# Designing a minibinder for a bacteriophage lysin domain

A protein surface that mixes oily side chains with exposed polar groups poses a problem of bookkeeping. Covering the oily parts releases water and favors association, but each polar group buried along the way gives up its water and needs a new partner. Our target, a bacteriophage lysin domain-containing protein from Ruoffia, offers such a surface: leucines and phenylalanines on helices, bordered by loops with polar and charged residues.

The target sequence: MASRTAVIQWYLDHEGKVTYAKSKEKRCGPDSYDSASAMFSALIAGRFLPYGSGLGSMSLLLQLDNVLLHEIKRNEIQAGDIFIAGFKRKHLSEHAYTGVALDFHNVIYCIEDADGIIRTTNHGWSSRSVKWYRLAEPIDTDFKPRKFISGKTVFVR

The starting binder, 64 residues long: MAIFIKQEGGNYRLELRDYEPSSSDADHTMEDHFKFLKEVARYHGDKKLLAFLEKAEAEYKKSQ

All structures and outcomes here are computed, so a change in binding is a prediction and never a measurement.

At the outset, the binder's first strand runs past target L62, Q63 and N66, while its second helix lies across target L49, L60 and L64. Each round modifies the best design so far, called the reference, and is compared with it. Substitutions always refer to the binder.

## Round 1: L14M+Y19K+L37Y

With L14M+Y19K+L37Y, the design is expected to bind about as well as the start, which remains the reference. In the second strand, M14 loses the backbone hydrogen bond to target V154, and in the following loop K19 gives up the tyrosine's contact with target S59. On the second helix, Y37 keeps the leucine's contact with target Q63, bonds to its backbone and reaches target V67. Gains and losses may cancel.

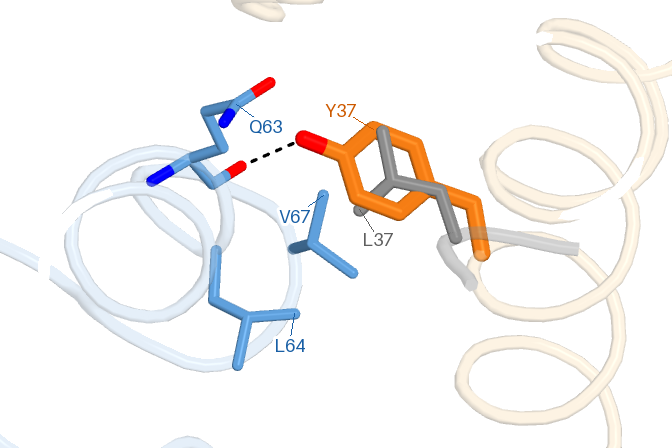
L37Y beside target Q63, L64 and V67, with the old side chain gray, the new one orange and target residues blue. Dashes in these pictures mark polar contacts in a single prediction; only those that persist from model to model count as bonds in the text.

## Round 2: Y19L+S23T+E59K

Y19L+S23T+E59K leaves predicted binding essentially unchanged and is set aside. L19 loses the contact with target S59. Positions 23 and 59, in the first and third helices, only graze the target beforehand and hold no lasting contact afterward. The tyrosine at 19 has now been replaced twice without evident cost, suggesting that it contributes little here.

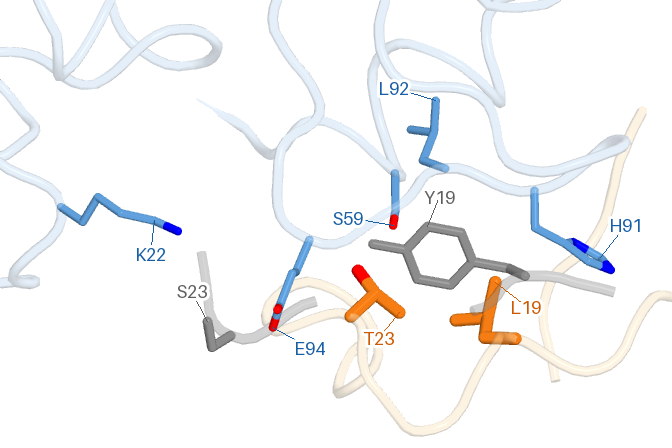
Y19L and S23T with target K22, S59, H91, L92 and E94.

## Round 3: E20R+L37Y+E59K

The variant E20R+L37Y+E59K is expected to be a much weaker binder and is dropped. No reliable bound arrangement emerges, so its contacts cannot be read. L37Y and E59K each appeared in a neutral round, which casts suspicion on E20R. That loop glutamate lies near target K88 and H91, where a positive charge might be unwelcome, but the combination could also be responsible.

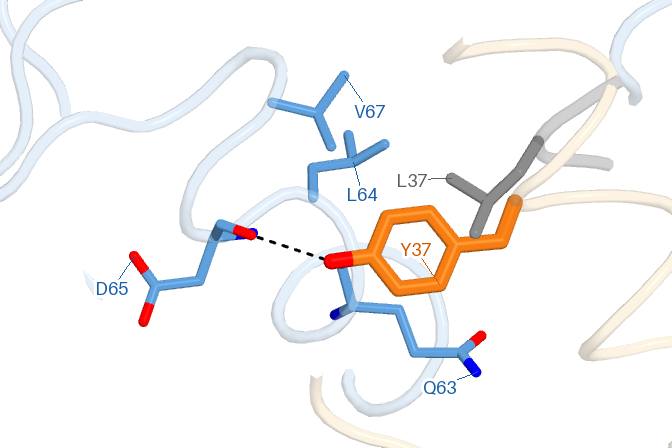
L37Y with target Q63, L64, D65 and V67.

## Round 4: A2H

On its own, A2H makes no appreciable difference to expected binding, and the reference stands. The alanine in the first strand only brushes target Q63, whereas the larger histidine rests against both L62 and Q63. Meanwhile, binder R17 comes near the like-charged target K90 and binder Y19 leaves target S59. Added contact need not bring a net gain.

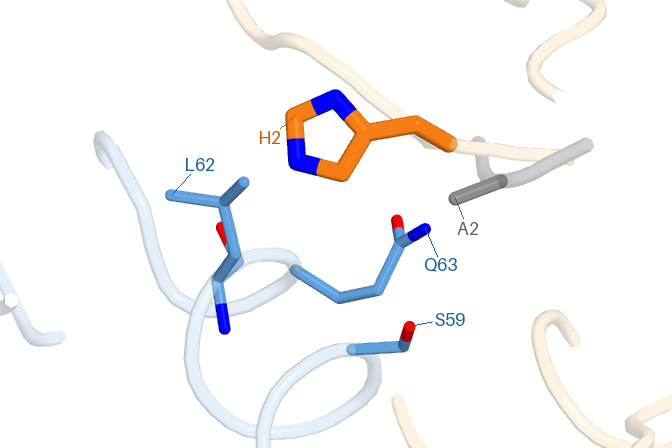
A2H near target S59, L62 and Q63.

## Round 5: Y12D+L16I+L37W

A much weaker binder is expected from Y12D+L16I+L37W, so it is discarded. The model cannot place it convincingly on the target. In the reference, Y12 touches target F143, L16 forms a backbone hydrogen bond with target K152, and L37 meets target Q63. Putting a charge beside a phenylalanine or bulky tryptophan against a helix could each be costly, but this round cannot separate the causes.

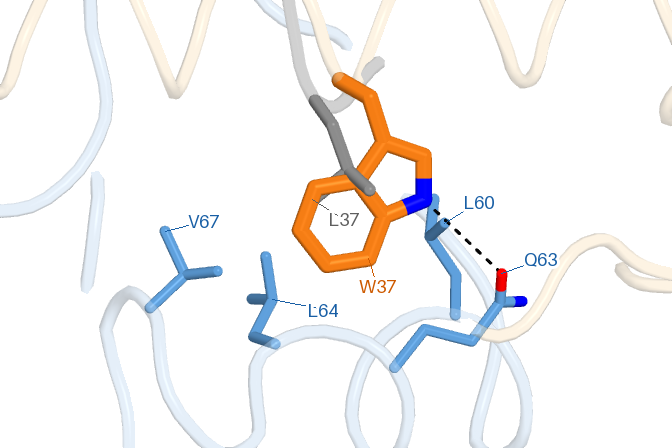
L37W with target L60, Q63, L64 and V67.

## Round 6: E8M+D18E+K55R

E8M+D18E+K55R is expected to be neither a stronger nor a weaker binder and is not kept. Position 8 stays clear of the target. The longer loop residue E18 trades backbone hydrogen bonds with target H91 and S150 for a salt bridge to target K152, and R55 in the third helix reaches target F143. Exposed salt bridges compete with water, which may explain why this one brings no evident benefit.

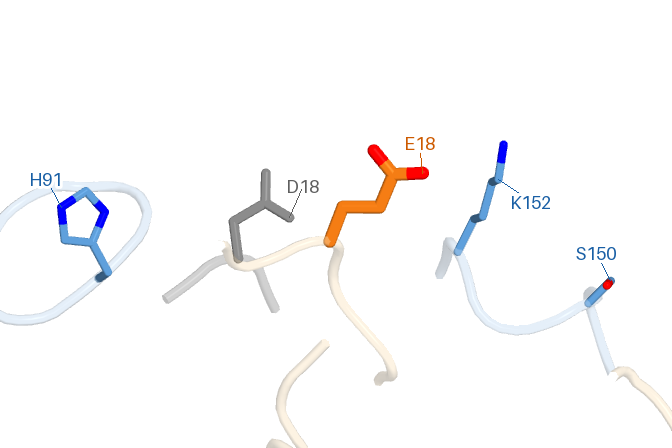
D18E with target H91, S150 and K152.

## Round 7: K62A

Predicted binding holds level with K62A, and the reference stays. Neither lysine nor alanine engages the target from this position near the end of the third helix. The binder settles somewhat differently, but the lysine appears dispensable.

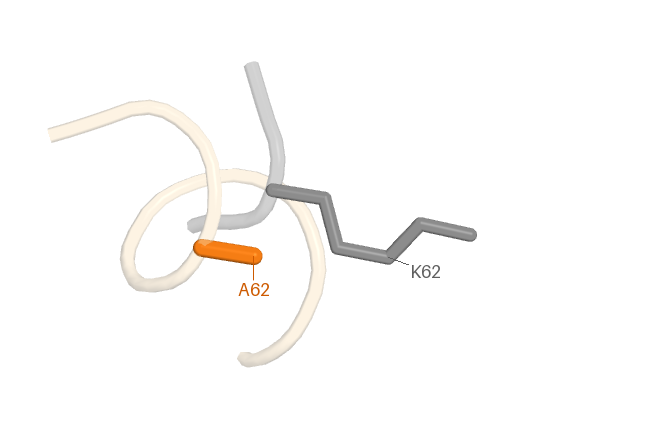
K62A, with no target residue close enough to be drawn.

## Round 8: E8D+L16N+Y43L

E8D+L16N+Y43L is expected to give a weaker binder and is rejected. Position 8 again makes no contact, while N16 loses the backbone bond to target K152. On the second helix, L43 still touches target F48, L49 and P50, but loses the tyrosine's contact with target R47 and the hydrogen bond to its backbone. Leucine is shorter and has no hydroxyl, so it can do only part of tyrosine's job. Either lost bond could matter.

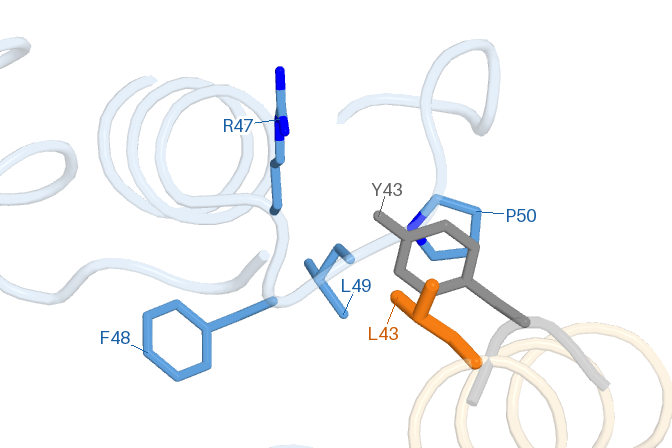
Y43L against target R47, F48, L49 and P50.

## Round 9: D27E

Lengthening an acid in the first helix, D27E, leaves expected binding about where it was, and the change is not retained. Neither side chain maintains contact with the target. Elsewhere, binder E39 meets target S53 while binder H44 leaves target E137, with no apparent net effect.

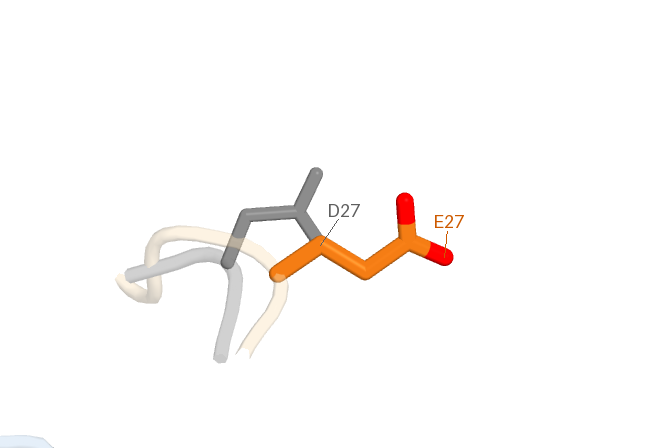
D27E, with no target residue near enough to be shown.

## Round 10: I5A+S23P+H33Q

I5A+S23P+H33Q is expected to be a stronger binder and becomes the reference. A5 loses the isoleucine's contact with target F143 but keeps the backbone hydrogen bond to target N66. P23 makes no lasting contact. On the second helix, H33 had leaned against target L60 and Q63, whereas Q33 hydrogen-bonds to Q63, a natural pairing because amides both donate and accept.

As the binder repositions, its V40 meets target L49 and V67, and its H44 gains a backbone hydrogen bond with target I139. The benefit may come from this new seating, but no one substitution can be credited.

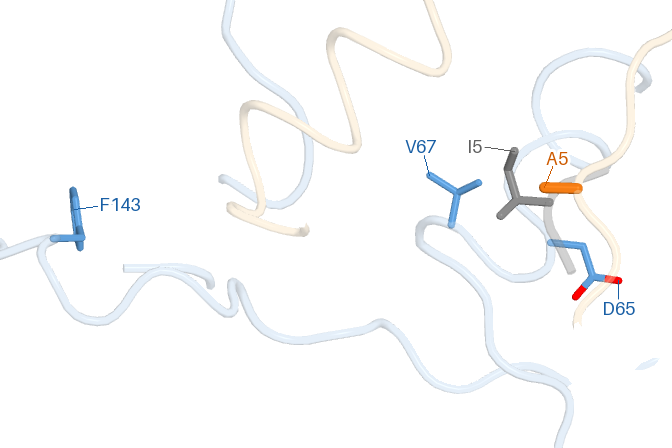
I5A with target D65, V67 and F143.

## Round 11: D18N+A41E+G45A

Against the new reference, D18N+A41E+G45A is expected to be a far weaker binder, and it is dropped. N18 preserves the backbone bond to target H91, E41 presses on target V67 where alanine only grazed it, and A45 stays marginally in touch with target I139. These modest changes do not explain so large a loss. A charge beside valine may be costly, as may losing a flexible glycine just after the second helix.

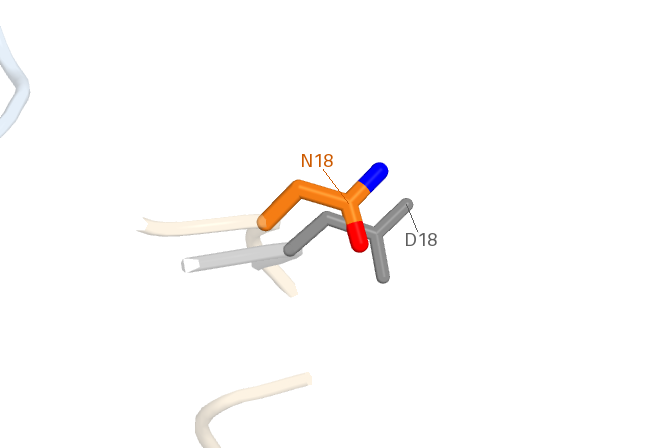
D18N, with no target residue within drawing distance.

## Round 12: Y12T+F36W+G45R

The prediction for Y12T+F36W+G45R is a weaker binder, so the reference is unchanged. T12 touches target F143, where the tyrosine had lately only skimmed target N66. W36 meets the same target F40, L60 and L64 as phenylalanine did, and R45 loses the glycine's faint contacts with target I139 and D140. Binder V40 leaves target L49 and V67, and binder H44 loses its bond to target I139. The larger ring or the altered loop may unseat the helix.

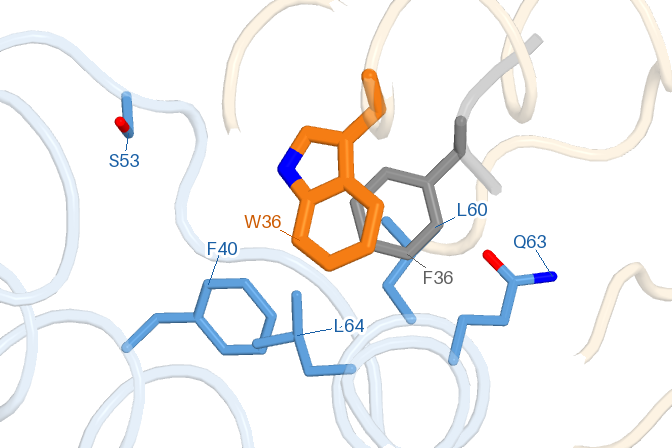
F36W among target F40, S53, L60, Q63 and L64.

## Round 13: A2H+E20P+H28Y

With A2H+E20P+H28Y, a stronger binder is expected, and all three substitutions are carried forward. Position 2 touches target Q63 before and after, and position 20 has no persistent contact in either case. In the loop before the second helix, Y28 keeps the histidine's contact with target L60, lies against target G56 and hydrogen-bonds to its backbone.

Glycine leaves its backbone accessible, which suits a flat ring tipped with a hydroxyl. Since A2H was neutral earlier, H28Y is a plausible contributor, although P20 might help by stiffening its loop.

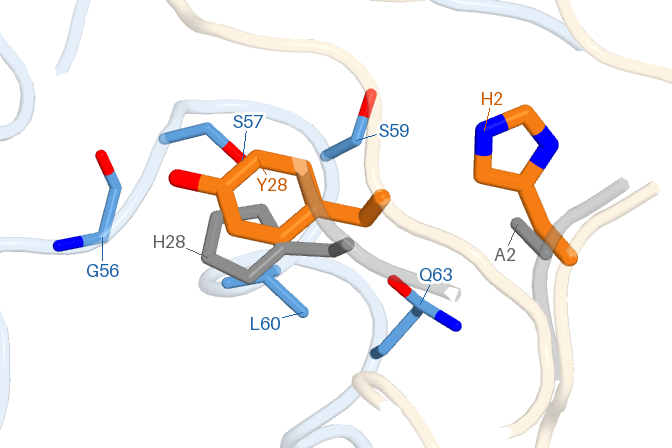
H28Y and A2H with target G56, S57, S59, L60 and Q63.

## Round 14: H2L+I3N+P20Q

H2L+I3N+P20Q is expected to make a much weaker binder and is discarded. L2 now forms a backbone hydrogen bond to target Q63, while N3 loses the one isoleucine made. Q20, like proline, has no stable contact. Binder F4 comes away from target L62 and Q63, and binder A5 loses its bond to target N66. Asparagine favors strands less than isoleucine does, so I3N may be what displaces this segment.

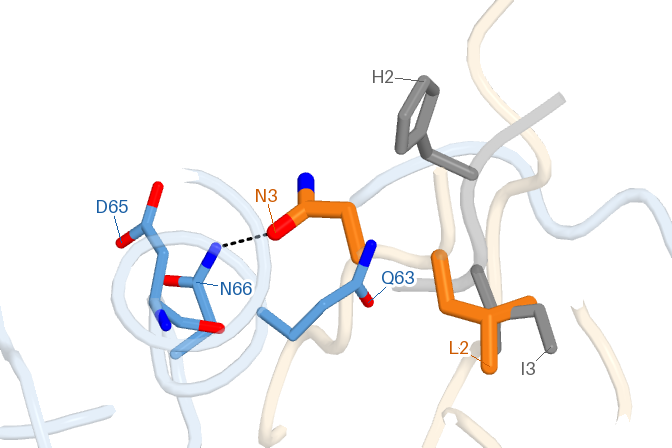
H2L and I3N near target Q63, D65 and N66, with the old binder superimposed on the new pose.

## Round 15: S22L

The single substitution S22L is expected to yield a stronger binder, which becomes the reference. The loop serine had no consistent contact, whereas leucine lies against target E94. Glutamate has a short hydrocarbon stem beneath its charge, and covering it may supply the gain. The design improves even though the binder moves and its D25 loses a hydrogen bond to target S57.

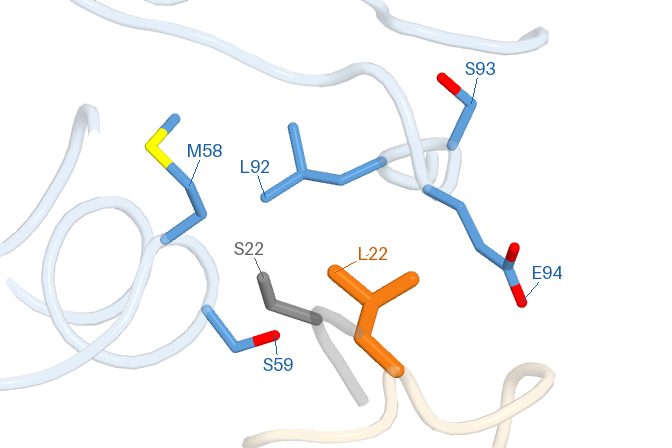
S22L with target M58, S59, L92, S93 and E94.

## Round 16: L37V+E39L+Y43L

L37V+E39L+Y43L, all on the second helix, is expected to be a weaker binder and is not adopted. Position 37 remains loosely engaged, and L39 just reaches target P50. L43 gains backbone bonds with target I139 and D140 but abandons target R47, F48 and L49, and binder H44 loses its bond to the backbone of target F48. Both variants containing Y43L fare worse, which suggests that the tyrosine matters, although it is never changed alone.

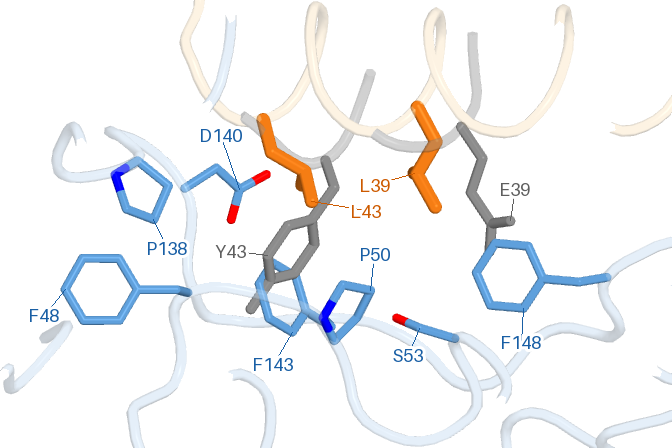
Y43L and E39L with target F48, P50, S53, P138, D140, F143 and F148.

## Round 17: Y19I+L22D+L37M

Y19I+L22D+L37M produces what is expected to be a far weaker binder, leaving the reference in place. I19 loses the tyrosine's contact with target H91, and M37 remains peripheral. D22 leaves target E94 for S57 and the backbone of M58, perhaps because the two acids repel. Binder Y28 also loses its hold on target G56, and binder D25 bonds to target S57 instead of S59. The damage may therefore spread beyond the substituted positions.

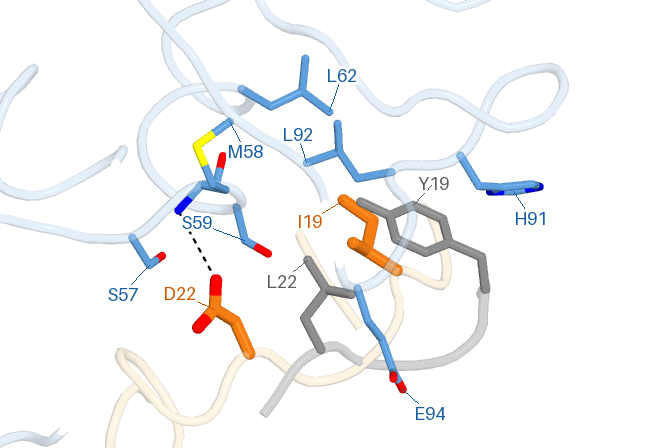
L22D and Y19I with target S57, M58, S59, L62, H91, L92 and E94.

## Round 18: D25N

D25N alone is expected to make the design a much weaker binder, and it is rejected. In the first helix, D25 hydrogen-bonds to target S59, while N25 merely grazes target S57. The contact of binder L22 with target E94 also disappears, as does a salt bridge between binder D27 and target K24. The two side chains are nearly the same size, so the likely difference is the charged carboxylate, a stronger hydrogen-bond acceptor that may anchor this whole stretch.

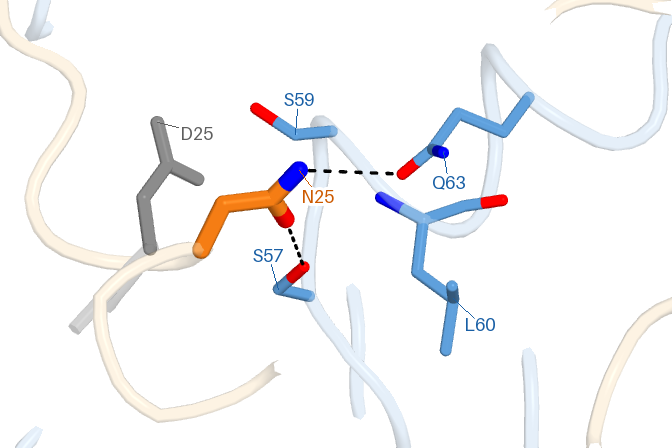
D25N with target S57, S59, L60 and Q63.

## What this target asks of a binder

The best design overall is that of round 15, carrying A2H+I5A+E20P+S22L+S23P+H28Y+H33Q. It is expected to be a much stronger binder than the start, and its interface is modelled with confidence.

Its sequence: MHIFAKQEGGNYRLELRDYPPLPSDADYTMEDQFKFLKEVARYHGDKKLLAFLEKAEAEYKKSQ

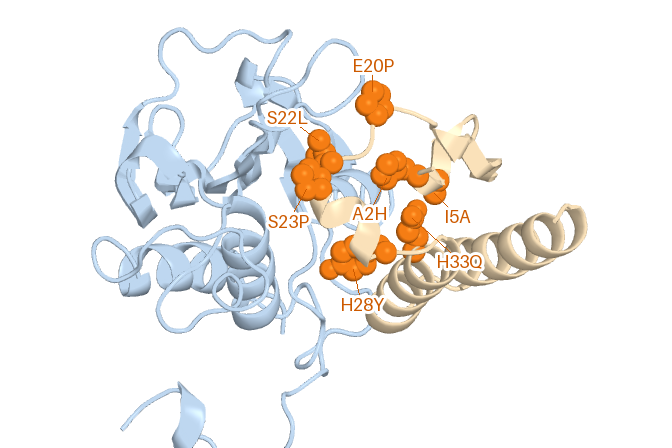
The final complex, with the target pale blue, the binder pale orange and side chains that differ from the start shown as orange spheres.

The predictions favor a hydrophobic center on the binder's second helix, with F36 against target F40, L60 and L64, and V40 against target L49, L64 and V67. Beside it, binder Y43 covers the target loop from R47 to P50, and binder H44 bonds to the backbones of target F48 and I139. The first strand holds target Q63 and N66 through the backbone of I3 and A5.

Around that center, single substitutions give the clearest evidence: the predictions favor a carboxylate at binder position 25 for target S59 and a leucine at 22 against target E94. With less certainty, they favor tyrosine at 28 over target G56 and L60, and glutamine at 33 paired with target Q63. Binder positions 27 and 62 tolerated the changes tried.

Above all, the predictions argue against replacing binder D25 with its neutral amide. On evidence from combined substitutions, they also discourage asparagine at 3, arginine at 20, an acid at 22 or 41, tryptophan at 36 or 37, leucine at 43, and replacing the glycine at 45.